# A nanobody against Lutibacter ribonuclease Z

The surface of ribonuclease Z that this nanobody covered in the models was a mostly helical stretch near the C-terminal end of the target sequence, with adjoining loops. It mixed acidic side chains with hydrophobic ones. All structures and outcomes here were computed, with each effect judged by how a prediction rated the interface and nothing measured in a lab.

Target sequence: MKITKTDNYLLIKPNGGSITEFVEKLIKEEKLIKENNLILDISEKFNTDFLNLNVFLPLNKQHKQNGTSFVIIFNNAFEEDLLDELDIVPTLTEAIDIIEMDNISRDLGF

Starting nanobody (VHH, 114 residues): QVQLVETGGGLVQPGGSLRLSCTASGFTLGLYFVTWYRQAPGKQRELVAVITSSGRRKNYTDSVRGRFTISRDNTKNMVYLQMNSLKPEDTAVYYCNVPRLGSWGQGTQVTVSS

The two are predicted to dock like this:
Amino acid sequence: MKITKTDNYLLIKPNGGSITEFVEKLIKEEKLIKENNLILDISEKFNTDFLNLNVFLPLNKQHKQNGTSFVIIFNNAFEEDLLDELDIVPTLTEAIDIIEMDNISRDLGF
Amino acid sequence: QVQLVETGGGLVQPGGSLRLSCTASGFTLGLYFVTWYRQAPGKQRELVAVITSSGRRKNYTDSVRGRFTISRDNTKNMVYLQMNSLKPEDTAVYYCNVPRLGSWGQGTQVTVSS
């Protein structure tokens, strides 16, 4: 997987394998990932008509507990109920906005 | 030019309601998350509510949760704050803000008094 570090988030892109293998690699890097705001850009590699994003729920829960943001960039079909739990957005610009909104909320004690 | 205008403020009795509007011109508001802030005389500005660009995620400061509702209509380039069960401590100038642009309106006065 390709990791791009910015001042405010890590941008992570899968570079091979299945979505399950991508999640396993993320879990192995838990210490680095858990301490940072994450943007996962999975649209290019997993460009299918439908993708089951349930695999990300455990990592999202860990980020919520740790006070960091977890945002997925995906622009194809997925189970709509996941929007109750996951931040899934179609573009990098929207993903960055989620992180900035969360930072403002955390700075003010939301 | 980029401009935000707040409207809908006024004088209201305790327990009353007001609906504030934030209208954007010169840019597409639907691309941005929006915040409402308020500032009472002699106090620090405080965050009241936030809404994502899509309107799907919202959050509120504890003192207004359950009484205030933030919403948006991106087809009208507007964001709203519905304020119910108003209390004297809600008296303030209310501002909408687009943090990514650093854009603020001039504010609208809300006064809750007998």

Numbering runs sequentially along each chain and follows no antibody scheme. Each mutation was made on the working design, meaning the best one so far, and compared with it.

## Arg57 to Gln

The binder's Arg57, in CDR2, formed salt bridges with the target's Asp87 and Asp102 and lay against Met101. With Gln in its place, predicted affinity fell. The complex could not be modelled with confidence, so the new contacts were unknown. Gln can hydrogen-bond but has no charge, which probably made it a poor partner for the aspartates.

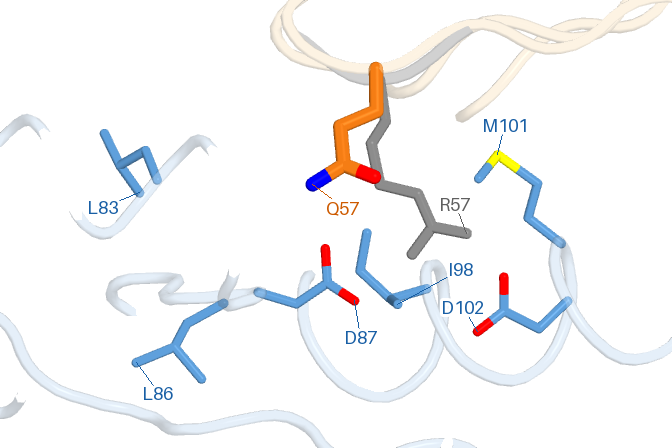
Arg57 to Gln overlaid on the earlier pose near Asp87, Met101 and Asp102, with the old side chain gray, the new one orange and target residues blue. The close-ups each come from a single predicted structure, whose polar contacts are dashed; the text goes by what most predictions agree on, which may be fewer bonds.

## Arg57 to Met

Met offered a long, nonpolar replacement for the same salt-bridging arginine. This design scored below the working design and also lacked a reliable pose. A flexible hydrocarbon-like chain apparently could not make up for the charged tip, and Arg57 stayed.

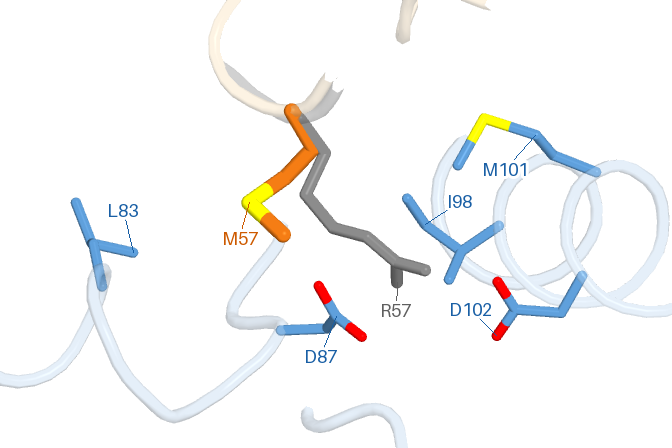
Arg57 to Met overlaid on the earlier pose, beside the target's Asp87, Met101 and Asp102.

## Thr52 to Val

Thr52, also in CDR2, rested on the target's Met101. Val keeps its shape but exchanges the hydroxyl for a methyl group. Computed binding went down, and the pose was uncertain. The hydroxyl may have mattered, although the starting contacts did not show why.

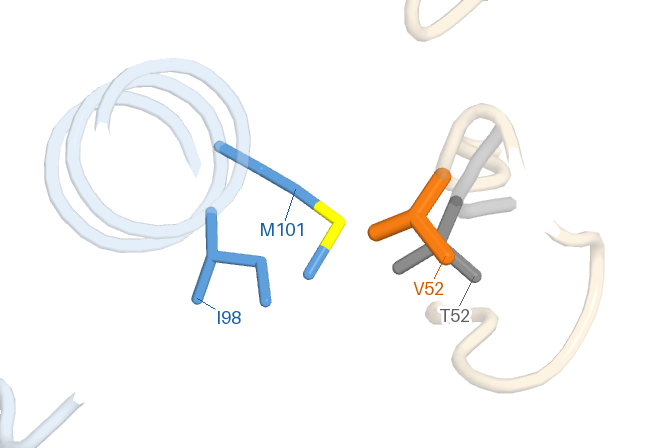
Thr52 to Val, with the target's Ile98 and Met101.

## Thr52 to Phe

Next, an aromatic ring replaced the threonine that touched Met101. Predicted affinity was about unchanged. Phe52 spread across the target's Val89, Glu94, Asp97, Ile98 and Met101, so the wider packing may only have offset the loss of a small polar residue. The working design kept Thr52.

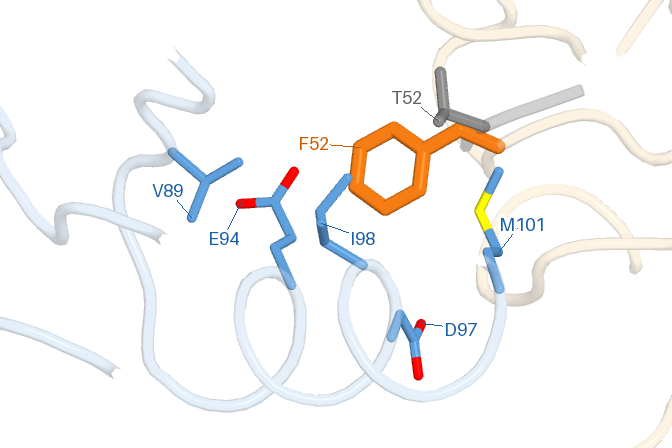
Thr52 to Phe among the target's Val89, Glu94, Asp97, Ile98 and Met101.

## Arg100 to Tyr

In CDR3, the binder's Arg100 made salt bridges with the target's Asp97 and Glu100. The Tyr design came out far behind in the prediction, with no dependable placement on the target. A neutral ring probably could not replace a positive charge beside these carboxylates.

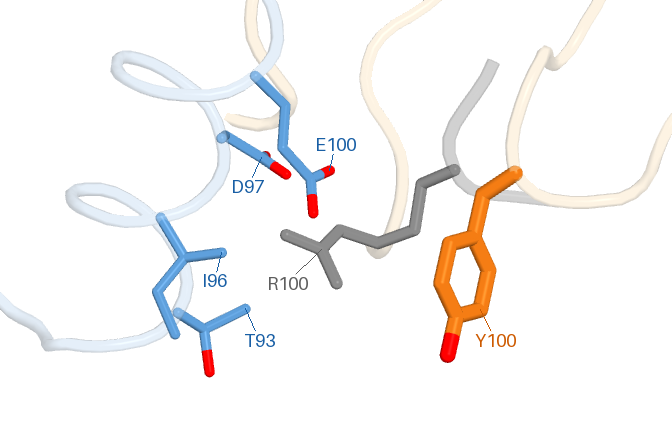
Arg100 to Tyr near the target's Asp97 and Glu100.

## Ser54 to Gly

Ser54 in CDR2 had no consistent contact with the target. When it became Gly, predicted affinity rose sharply. Gly54 itself only grazed the target's Glu94, but the binder's Thr52 gained a hydrogen bond to Glu94 and packing against Glu94 and Asp97. Glycine allows backbone angles that other residues resist, and it probably let the loop settle closer to the helix. This became the working design.

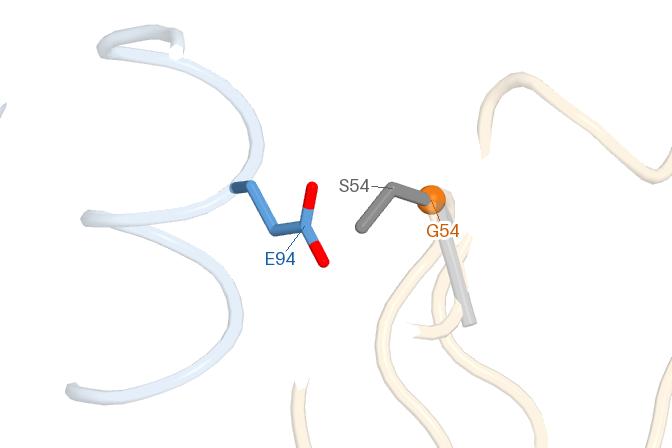
Ser54 to Gly beside the target's Glu94, with the old binder overlaid on the new pose.

## Pro99 to Ile

Pro99 in CDR3 sat against the target's Ile104 and was changed to Ile. Computed binding dropped steeply, and no trustworthy pose emerged. Since both residues are hydrophobic, the likelier loss was proline's rigid backbone, which may have positioned the neighbouring Arg100.

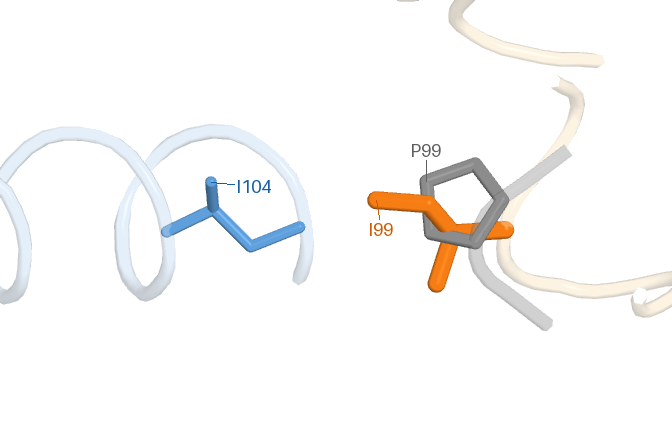
Pro99 to Ile next to the target's Ile104.

## Gly54 to Asn

Gly54, in light contact with the target's Glu94, was replaced by Asn, another residue common in turns. The design scored below the working design. Asn54 brushed the target's Ile88 and Val89, and Thr52 lost its hold on Glu94 and Asp97.

New contacts appeared from the binder's Phe33 backbone to Asp97, from Arg56 to Leu82 and from Asn59 to Phe110, but they did not compensate. As with Ser, a side chain here seemed to keep the loop from its closer fit.

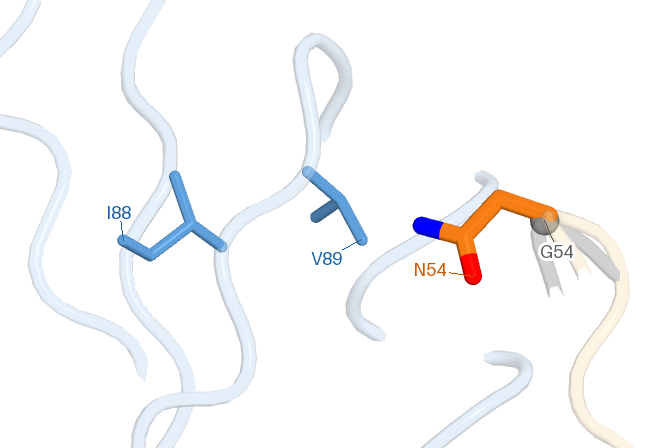
Gly54 to Asn near the target's Ile88 and Val89, with the old binder overlaid on the new pose.

## Ile51 to Thr

Ile51 in CDR2 made only marginal contact with the target's Met101. With Thr there, predicted affinity fell a long way. The marginal contact remained, and the binder's Arg57 and Asn59 picked up Met101 and Phe110 respectively, but Thr52 again let go of Glu94 and Asp97. This position usually points into a nanobody's core, so a smaller, polar residue may have weakened the loop's support.

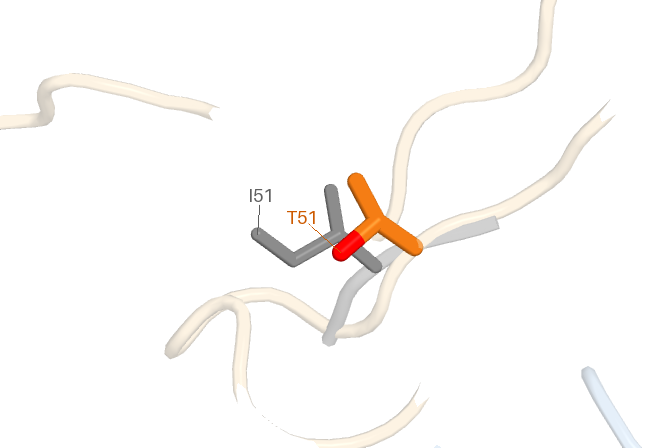
Ile51 to Thr, with no target residue near enough to be drawn.

## Ser53 to Arg

The binder's Ser53 hydrogen-bonded to the target's Asp97 through both its backbone and its side chain. Substituting Arg put the design far behind in the prediction. Arg53 formed a salt bridge with Asp97 and leaned on Glu94, while Asn59 gained a hydrogen bond to the target's Ser105. However, the serine's hydrogen bonds were gone, as were Thr52's contacts with Glu94 and Asp97. Close fit appeared to matter more here than complementary charge.

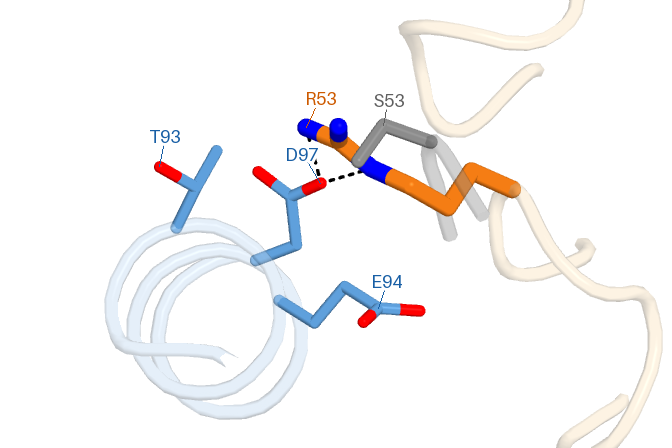
Ser53 to Arg with the target's Thr93, Glu94 and Asp97.

## Asn59 to Asp

Asn59, at the end of CDR2, lightly touched the target's Asp102 and Ser105. Changing it to Asp made computed binding go up. Asp59 had no persistent target contact, so the contacts did not explain the gain from adding negative charge near an acidic surface. The mutation joined Gly54 in the working design.

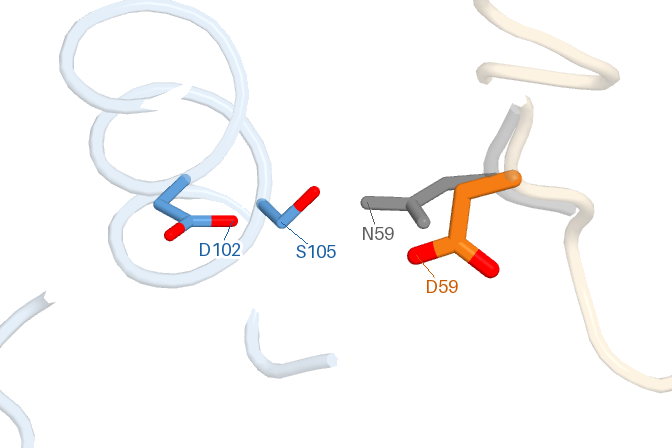
Asn59 to Asp near the target's Asp102 and Ser105.

## Ser53 to Thr

Thr added just a methyl group to the serine that hydrogen-bonded to the target's Asp97. The design scored far below the working design. Thr53 kept the side-chain hydrogen bond but not the backbone one. The binder also lost a hydrogen bond from the Gly55 backbone to Glu94 and the packing of Arg56 on Val89. Together with the Arg result, this suggested little room for anything larger than Ser.

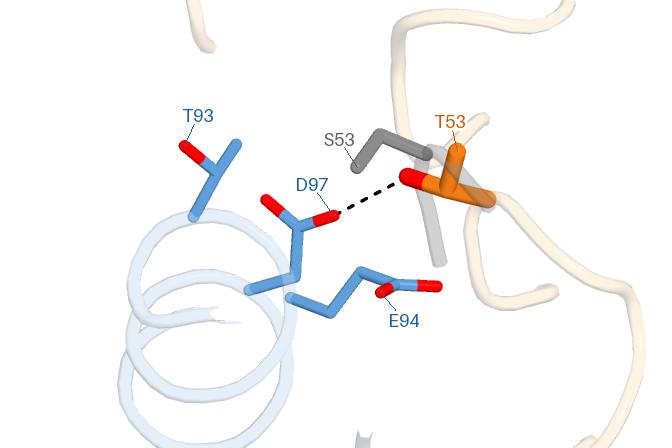
Ser53 to Thr with the target's Thr93, Glu94 and Asp97.

## Thr52 to Ala

By now Thr52 hydrogen-bonded to the target's Glu94 and nestled against Glu94, Asp97 and Met101. Trimming it to Ala caused a large fall in predicted affinity. Ala52 reached only Met101. The backbone hydrogen bonds from Ser53 to Asp97 and from Gly55 to Glu94 disappeared, along with Arg56's contact with Val89. Thr52 seemed to steady the whole turn against the target.

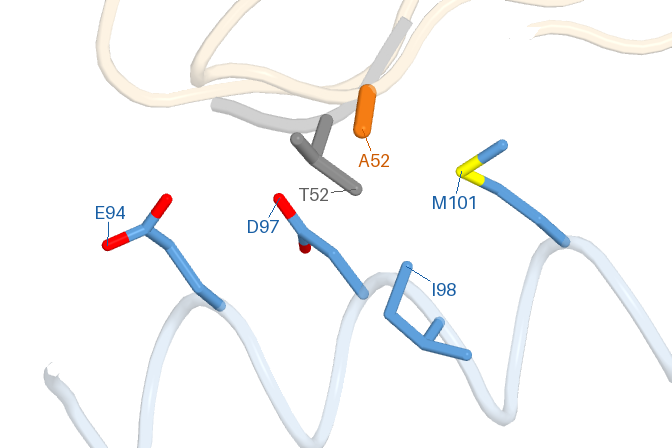
Thr52 to Ala among the target's Glu94, Asp97, Ile98 and Met101.

## Arg57 to Lys

In the working design, Arg57 bridged the target's Asp87 and Asp102 and lay along Ile98. Lys preserved the positive charge. Computed binding went down sharply. Lys57 held on to Asp87 and Ile98 but lost the salt bridge to Asp102. Taken with Gln and Met, this implied that the site needed both charge and arginine's broad guanidinium group to span the aspartates.

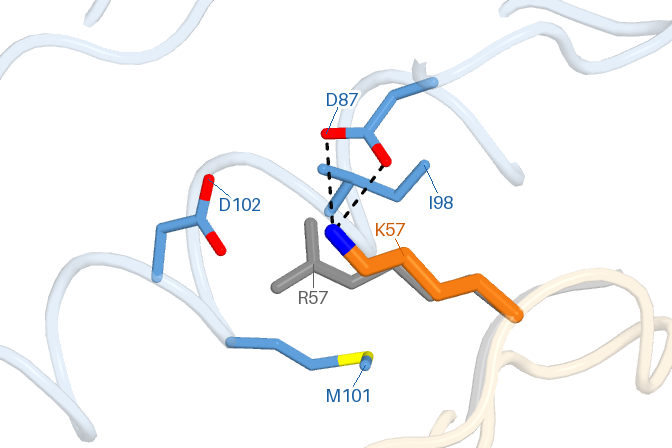
Arg57 to Lys with the target's Asp87, Ile98, Met101 and Asp102.

## Thr52 to Phe, with Gly54 and Asp59 present

Phe was tried again at position 52, where Thr now engaged the target's Glu94 and Asp97 as well as Met101. This time the design came out far behind in the prediction, and its pose was unreliable. The ring could not supply the hydrogen bond to Glu94 and probably crowded the closer-fitting loop. A mutation that had been neutral in the starting design was costly once its surroundings had changed.

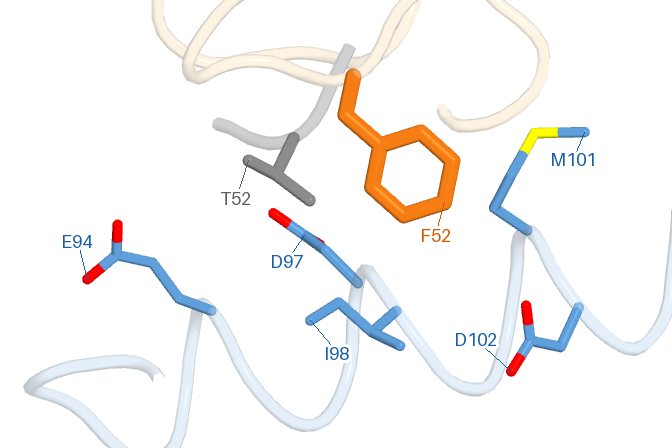
Thr52 to Phe among the target's Glu94, Asp97, Ile98, Met101 and Asp102.

## Val50 to Met

Val50, at the start of CDR2, touched the target's Met101. With Met there, predicted affinity rose. The longer side chain kept that contact and extended to Ile104, probably covering the helix's hydrophobic face more fully. The gain came even though the binder's Leu47 lost contact with Phe110 and its Asp59 now sat near the like-charged Asp102. Met50 was carried forward.

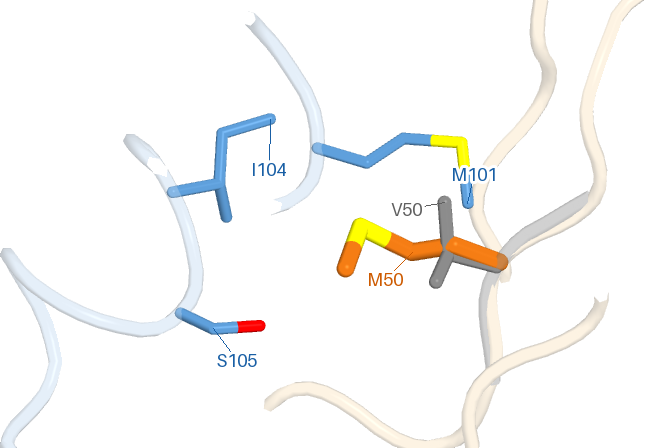
Val50 to Met with the target's Met101, Ile104 and Ser105.

## The resulting design

The best design combined Val50 to Met, Ser54 to Gly and Asn59 to Asp, all in CDR2. It scored far above the starting nanobody in the prediction, and its interface was modelled with confidence.

Final sequence: QVQLVETGGGLVQPGGSLRLSCTASGFTLGLYFVTWYRQAPGKQRELVAMITSGGRRKDYTDSVRGRFTISRDNTKNMVYLQMNSLKPEDTAVYYCNVPRLGSWGQGTQVTVSS

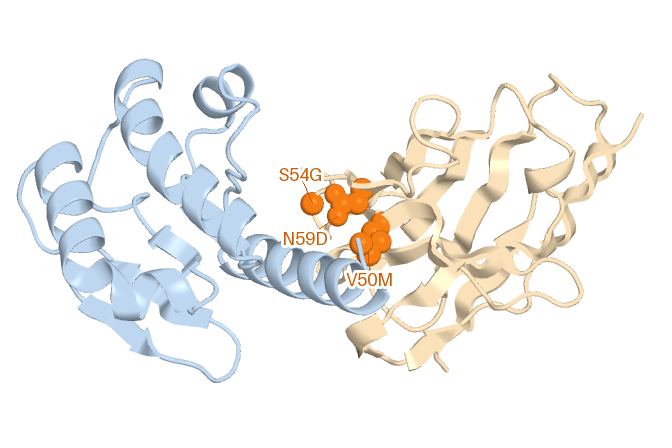
The final complex, with the target pale blue, the binder pale orange and the side chains that differ from the start shown as orange spheres.

## What this target wants from a binder

The predictions favored a compact CDR2 turn against the target's Glu94 and Asp97. That meant Thr52 and Ser53 as small hydrogen-bonding residues, Gly54 with no side chain, and Ile51 as likely support. In the final model, the backbone of binder residues 54 to 56 also hydrogen-bonded to Glu94.

They favored arginine at two acidic sites, with Arg57 between the target's Asp87 and Asp102, and Arg100 facing Asp97 and Glu100. The hydrophobic strip suited nonpolar partners: Phe33 and Met50 on Met101 and Ile104, Pro99 on Ile104, and Leu47 on Leu108. Asp was preferred to Asn at position 59, for reasons the contacts left open.

The changes to avoid, by these predictions, were replacing Arg57 (even with Lys), Arg100 or Pro99, adding bulk at positions 53 or 54, making position 51 smaller and polar, and removing the Thr52 hydroxyl once the turn was seated. An added salt bridge or extra packing did not pay when it disturbed that turn.